The target is Immunity protein 26 from Pseudomonadota, or possibly one domain of it: MKVKYTEGDVFIIPLEKKFAICQILFSPKGKFKKVIGFCVLFIQSDKLFRNDGVLEPINIIDMGKETKVVFTGNQNIKNGSWEIVDHVDLNEDKKKLKIFNYAGGLYDGEDEIRRIPVSEYSHYTSMEVCGFELVKNILMSI

The starting nanobody, numbered sequentially along its chain: QVQLQESGGGLVQAGGSLRLSCAASGNTFFLSTMGWYRQAPGKEREFVAAIYFDGSTNYADSVKGRFTISRDNAKNTVYLQMNSLKPEDTAVYYCASGGGYYWGQGTQVTVSS

Backbone model:
């Protein structure tokens, strides 16, 4: 049975001796349906999510650039390896993290707004879909 | 780190064909969108083609029907088959990750009339 998931779901990525507590920001149903976007809320020694304050995404380095969002395949959510443990509705700042460049198409979630020239790529977050080993390496470096 | 290396450029007569290759290394689990771009002298670098994570493709209008992007994930390689080449296709061709974070060094394509 495949795990169902939605934007706002809080899930766990195991990292050797620690855990990344993450939140789904982008769970599309159209052409991007095999992709998720997520932010990292905490890196900690246990997998207990403590929802007792403002849950601010941490800045990470992805492909040499600071970002608050990582894009990857949905398989580890669907198979339960990345366990969903809670849900917190996304605030407006987190909803803006779904604005991205995808090979010259500027998207807001699943909606292409316009095409952008290469000179504007650096103005936006890019959707670079990371394999699971790259995701682990990015998170281990935090 | 991702490293990208283009090959397959050269001199070709108008109407001819070339196949460019872009080998990606340094990340065996890289599943990103890949693209081809080009820059002619005195012009800005422009989008040519992309192959997305799901295997779908997109092309600049100027190359539709003549160029084909493809991918071999087992070899971590992206290809650009260029047919019916025109002098205006003359440029340095770059492969890049879809967000423009990683670029190859480029390969020269020259199309003579």
């Amino acid at each position: 049975m495949k795990v169902k998931y939605t934007e706002g779901d809080v899930f766990i990525i195991p990292l050797e001796k620690k855990f990344a507590i993450c939140q789904i920001l982008f769970s599309p149903k159209g052409k991007f349906k095999k992709v998720i976007g997520f932010c990292v809320l905490f890196i900690q020694s246990d997998k207990l999510f403590r929802n007792d304050g403002v849950l601010e995404p941490i800045n990470i380095i992805d492909m040499g650039k600071e970002t608050k969002v990582v894009f990857t395949g949905n398989q580890n959510i669907k198979n339960g390896s990345w366990e969903i443990v809670d849900h917190v509705d996304l605030n407006e700042d987190k909803k803006k993290l779904k604005i991205f460049n995808y090979a010259g198409g500027l998207y807001d979630g699943e909606d292409e707004i316009r095409r952008i020239p290469v000179s504007e790529y650096s103005h936006y977050t890019s959707m670079e879909v990371c394999g699971f080993e790259l995701v682990k390496n990015i998170l281990m470096s935090i | 780190q991702v490293q990208l290396q283009e090959s397959g450029g050269g001199l070709v007569q108008a109407g001819g064909s070339l196949r460019l290759s872009c080998a990606a290394s340094g990340n065996t689990f890289f599943l990103s969108t890949m693209g081809w771009y080009r820059q002619a002298p005195g012009k800005e670098r422009e989008f040519v083609a992309a192959i997305y994570f799901d295997g779908s493709t997109n092309y600049a209008d100027s190359v539709k029907g003549r160029f084909t992007i493809s991918r071999d994930n087992a070899k971590n390689t992206v290809y650009l088959q260029m047919n019916s080449l025109k002098p205006e296709d003359t440029a340095v061709y770059y492969c890049a990750s879809g967000g423009g974070y990683y670029w190859g060094q480029g390969t020269q394509v020259t199309v003579s009339s």

Every structure and outcome here is a computer prediction, not a lab measurement.

## Candidate 1: Phe53Val and Gly100Arg

Would Phe53Val with Gly100Arg be a step backward from the starting design, our first baseline? Yes, predicted binding worsens sharply. In the baseline, the binder's Phe53 in CDR2 rests against target Val35 and Val129, while its Gly100 in CDR3 grazes target Tyr121 and Glu128. The candidate cannot be placed reliably. Lost hydrophobic contact or a crowded CDR3 could be responsible, and both edits are dropped.

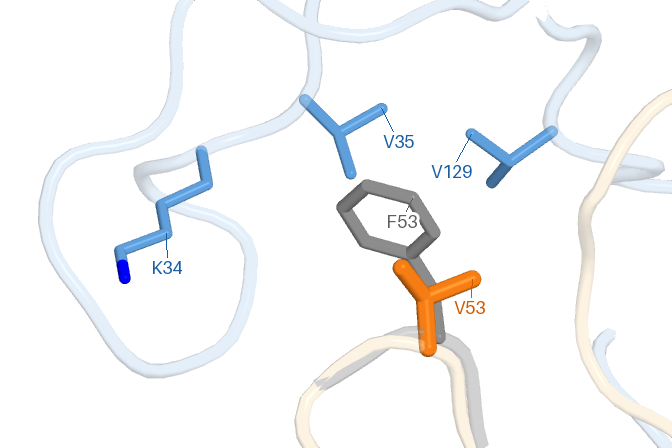
Phe53Val, laid onto the baseline's pose near target Lys34, Val35 and Val129, with the old side chain gray, the new one orange and target residues blue. Here and below, any dashes link polar atoms that lie close in one sampled model; the discussion ignores those that don't recur across predictions.

## Candidate 2: Gly98Ile

Is Gly98Ile likely to gain or lose affinity? It is predicted to lose. The binder's Gly98 in CDR3 hydrogen-bonds through its backbone to target Ala103 and Glu128. Isoleucine presses against these residues and target Tyr102, but those bonds disappear, as do the binder's bonds from Gly99 and Tyr101 to target Ser126. The bulky branch probably keeps the loop from lying close. Gly98 stays.

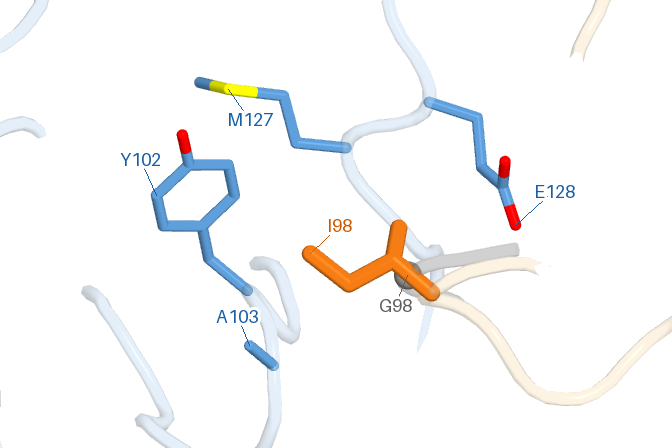
Gly98Ile beside target Tyr102, Ala103, Met127 and Glu128.

## Candidate 3: Gly100Pro

Is there any binding benefit from Gly100Pro? None: it is a predicted liability. Gly100 makes little contact itself, yet with proline the binder has no dependable pose. Proline restricts the backbone and lacks an amide hydrogen, either of which might upset a loop that binds through its main chain. The baseline stands.

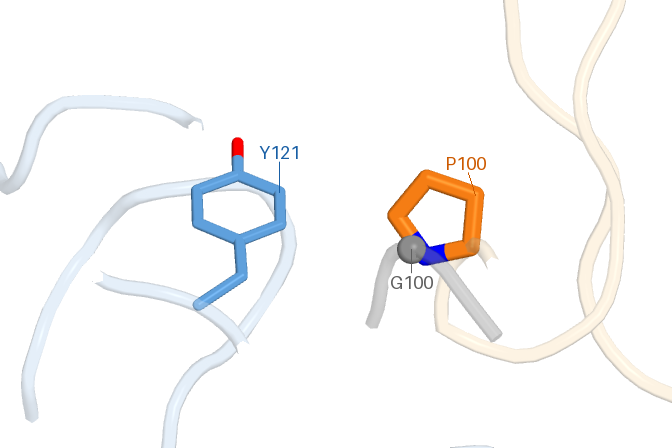
Gly100Pro near target Tyr121.

## Candidate 4: Phe30Tyr and Tyr101Arg

Could you say whether Phe30Tyr with Tyr101Arg favors binding? Yes, the prediction is favorable. In the binder's CDR1, Phe30 has no stable contact, whereas tyrosine hydrogen-bonds to target Gln75 and touches target Gly131. In CDR3, Tyr101 lies along target Met63, Lys65, Ser126 and Glu128. Arginine gives up Lys65 and Ser126 but forms a salt bridge with target Asp62, its positive charge suiting the acidic surroundings. Either edit may contribute, and both enter the baseline.

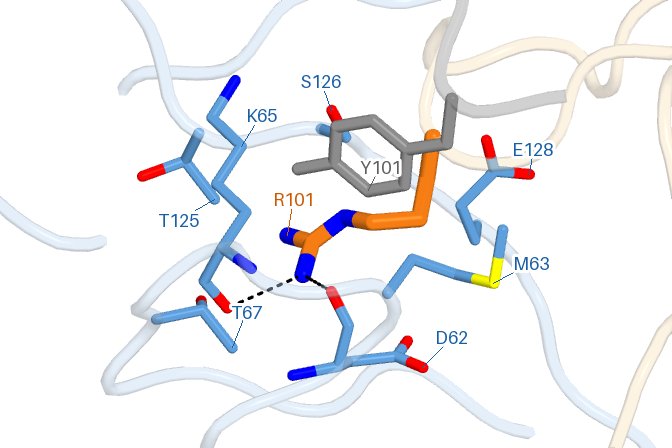
Tyr101Arg among target residues including Asp62, Met63, Lys65 and Glu128.

## Candidate 5: Tyr52Phe

Would Tyr52Phe set the binder back? No, in the prediction it is more like standing still. At this CDR2 position, either ring sits against target Tyr102 and Ala103, so the hydroxyl appears dispensable. The binder's neighboring Phe53 loses touch with target Tyr102 at no evident cost. The baseline keeps Tyr52.

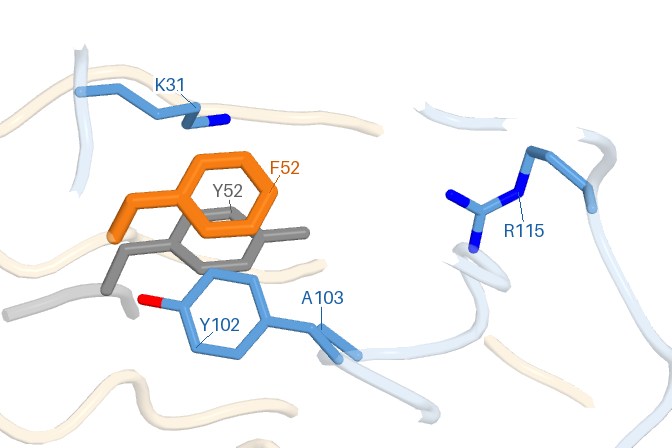
Tyr52Phe with target Lys31, Tyr102, Ala103 and Arg115.

## Candidate 6: Tyr52Ile

Should affinity rise or fall with Tyr52Ile? It is expected to fall. Isoleucine still reaches target Tyr102 but no longer Ala103, and the binder's Phe53 trades target Phe32 and Tyr102 for Lys34. Hydrophobicity alone seems insufficient here, since a flat ring probably covers the surface better. The edit is set aside.

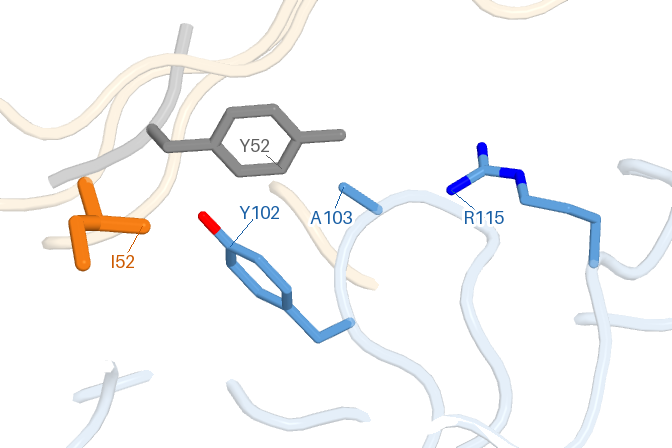
Tyr52Ile with target Tyr102, Ala103 and Arg115.

## Candidate 7: Tyr52Ser

Does Tyr52Ser bring any benefit? No, it carries a predicted cost. Serine only brushes target Tyr102, and the binder shifts. Its framework Phe47 meets target Ala103, but its Thr33 loses a hydrogen bond to target Tyr102, and its Phe53 leaves target Phe32 and Tyr102. Together, the substitutions at position 52 suggest that the ring is what matters. Tyr52 remains.

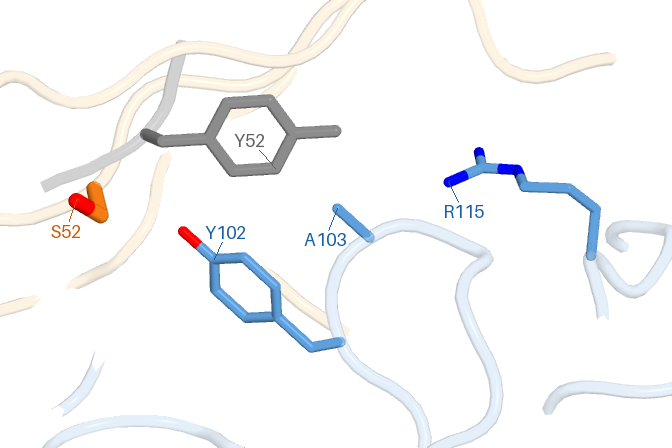
Tyr52Ser with target Tyr102, Ala103 and Arg115.

## Candidate 8: Gly98Ala and Tyr102Arg

Is Gly98Ala with Tyr102Arg a favorable change? It is predicted to be neutral. Alanine preserves the backbone bond to target Ala103 and adds contact with target Tyr102. Replacing the binder's own Tyr102, in CDR3, exchanges a hydrogen bond to target Asp62 for a salt bridge with target Glu128, while contact with target Met63 persists. Both edits may be harmless, or their effects may cancel. Neither is kept.

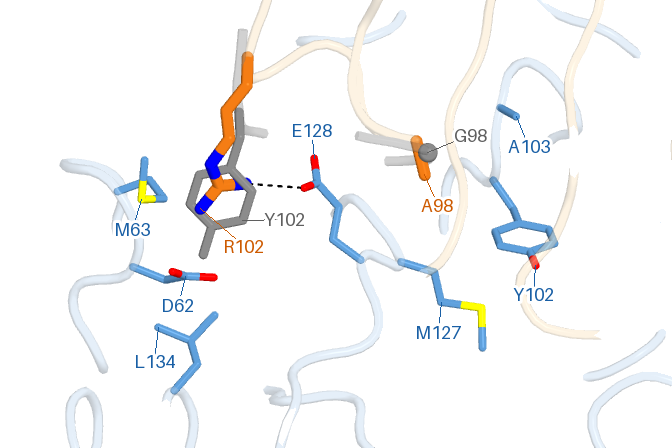
Gly98Ala and Tyr102Arg with target residues including Asp62, Met63, Ala103 and Glu128.

## Candidate 9: Ser32Gly

Would Ser32Gly be a step backward? No, it is a large step forward in predicted binding. This CDR1 position hardly meets the target, skimming Val129 as serine and Tyr102 as glycine. The gains appear elsewhere: the binder's Tyr30 forms a backbone-to-backbone hydrogen bond with target Val129, its Phe29 reaches target Glu128, and its Tyr52 reaches target Lys31. Glycine permits backbone angles that other residues resist, which may let the loop settle more snugly. This becomes the baseline.

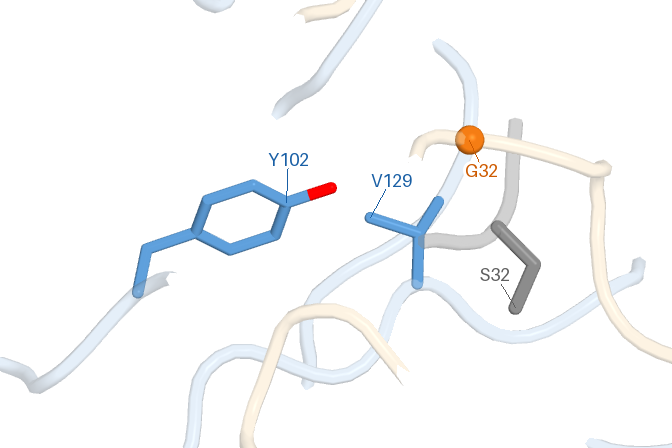
Ser32Gly near target Tyr102 and Val129.

## Candidate 10: Gly98Thr

Is Gly98Thr likely to strengthen or weaken binding? The prediction is weaker binding. Threonine keeps the backbone bond to target Ala103, touches target Tyr102 and adds a hydrogen bond to the backbone of target Met127. However, the binder's Phe53 loses its packing with target Phe32 and Tyr102. Like isoleucine, threonine branches close to the backbone, and fitting it in may disturb the surrounding interface. Gly98 is retained.

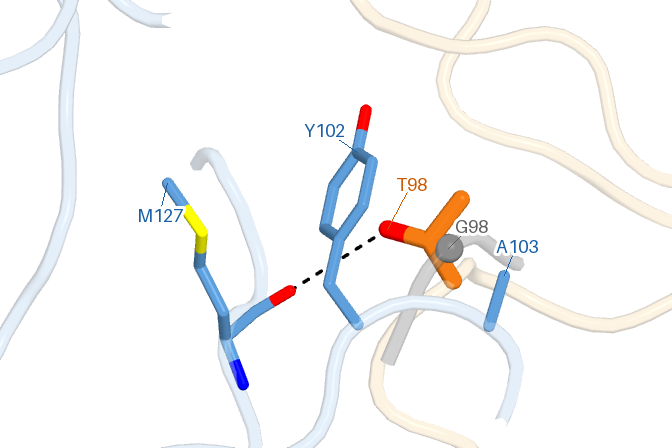
Gly98Thr with target Tyr102, Ala103 and Met127.

## Candidate 11: Tyr52Phe and Gly98Thr

Is anything gained by combining Tyr52Phe and Gly98Thr? No, the pair is a predicted liability. Phe52 holds tyrosine's contacts with target Lys31 and Tyr102 and adds Ala103, while Thr98 again bonds to target Met127. But the binder's Tyr30 loses its packing and backbone bond with target Val129. Given the single edits, threonine is the likelier cause. The baseline is unchanged.

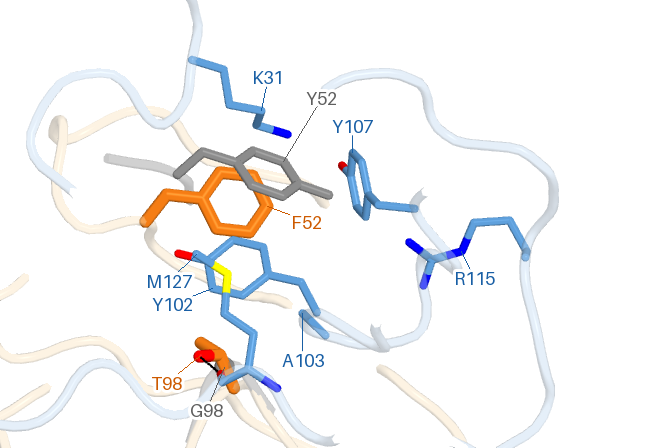
Tyr52Phe and Gly98Thr with target residues including Lys31, Tyr102, Ala103 and Met127.

## Candidate 12: Leu31Tyr

Would you call Leu31Tyr favorable for binding? Yes, it is predicted to help. The binder's Leu31 in CDR1 has no lasting contact, but tyrosine lies against target Lys34 and hydrogen-bonds to target Gln75. A ring suits the hydrocarbon stretch of lysine, and a hydroxyl suits the amide of glutamine, which plausibly explains the gain. The edit joins the baseline.

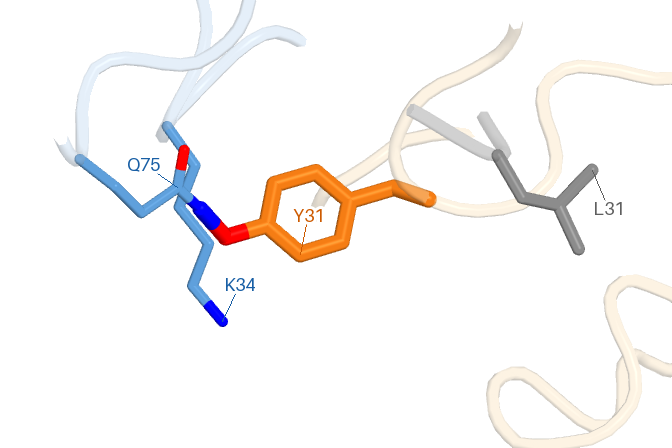
Leu31Tyr with target Lys34 and Gln75.

## Candidate 13: Tyr30Ser and Arg101Tyr

Would Tyr30Ser with Arg101Tyr move the binder backward? Yes, predicted binding drops steeply. Ser30 keeps none of tyrosine's hold on target Gly73, Gln75 and Val129. Tyr101 regains target Lys65 and Ser126 but forfeits the salt bridge to target Asp62. The binder's CDR2 also loses contacts with target Gly30 and Lys31, suggesting that the disruption spreads. The edits' shares cannot be separated, and both are discarded.

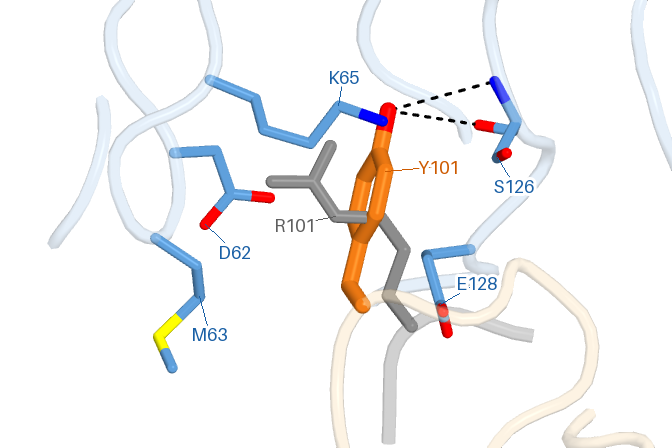
Arg101Tyr with target Asp62, Met63, Lys65, Ser126 and Glu128.

## Candidate 14: Tyr31Leu and Arg101Tyr

Does affinity stand to gain or lose from Tyr31Leu with Arg101Tyr? A loss is predicted. Leu31 lets go of target Lys34 and Gln75. Tyr101 bonds to the backbone of target Met63 and stays against target Glu128, but cannot form the Asp62 salt bridge. The decline is milder than the previous candidate's, hinting that the binder relies more on Tyr30 than on Tyr31. Neither reversal is adopted.

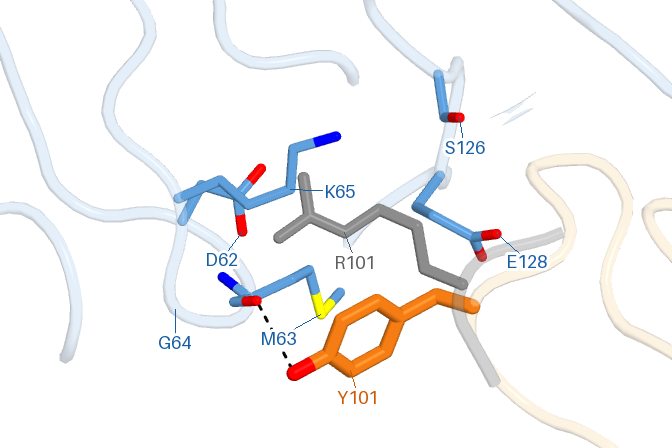
Arg101Tyr with target residues including Asp62, Met63 and Glu128.

## Candidate 15: Ile51Val and Phe53Asp

Is there any benefit from Ile51Val with Phe53Asp? None: predicted binding suffers. In CDR2, Ile51 only grazes target Tyr102, and valine has no consistent contact. Asp53 keeps the backbone bond to target Lys31 and bonds to the backbone of target Lys34, but abandons the ring's contacts with target Phe32, Val35, Tyr102 and Val129. Putting a charge beside this hydrophobic patch is the likelier problem, though it is not tested alone. The baseline holds.

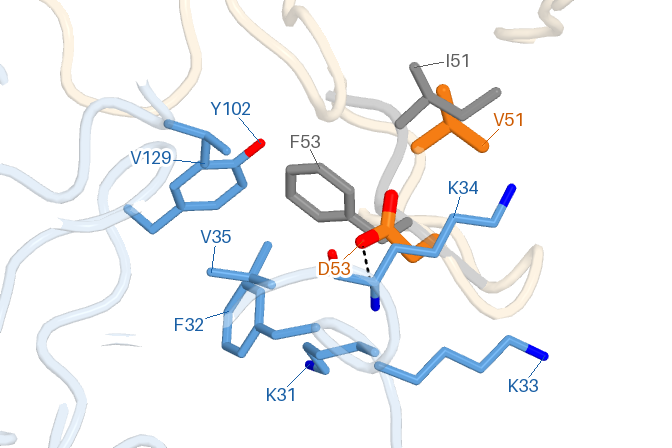
Ile51Val and Phe53Asp with target residues including Phe32, Lys34, Val35, Tyr102 and Val129.

## What this target wants

The best design is candidate 12, carrying Phe30Tyr, Leu31Tyr, Ser32Gly and Tyr101Arg. It has a confidently modelled interface and is predicted to bind far better than the starting design.

Its sequence: QVQLQESGGGLVQAGGSLRLSCAASGNTFYYGTMGWYRQAPGKEREFVAAIYFDGSTNYADSVKGRFTISRDNAKNTVYLQMNSLKPEDTAVYYCASGGGRYWGQGTQVTVSS

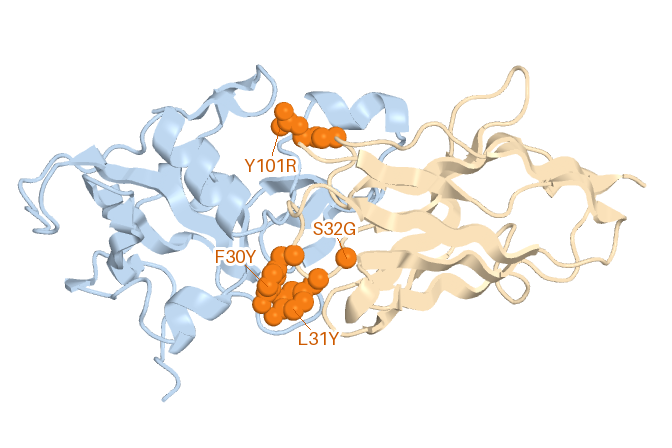
The final complex, with the target pale blue, the binder pale orange and the side chains that differ from the start as orange spheres.

In CDR1, the predictions favor tyrosines at 30 and 31, whose rings pack while their hydroxyls can reach target Gln75, followed by glycine at 32. In CDR2, they favor aromatic rings: tyrosine or phenylalanine at 52 against target Tyr102, and phenylalanine at 53 against target Phe32, Val35, Tyr102 and Val129.

In CDR3, they favor keeping glycines at 98 and 100, in a stretch whose backbone bonds to target Ala103 and Ser126 through Glu128. Arginine at 101 pairs with target Asp62, although it is never tested alone. The binder's framework Tyr37 and Trp103, never edited, cover target Val118.

The predictions argue against branched side chains at 98, proline at 100 and loss of the ring at 52. Paired edits also warn, less directly, against removing the rings at 30 and 53. An added hydrogen bond or salt bridge does not ensure a predicted gain, so check what the rest of the interface gives up to make it.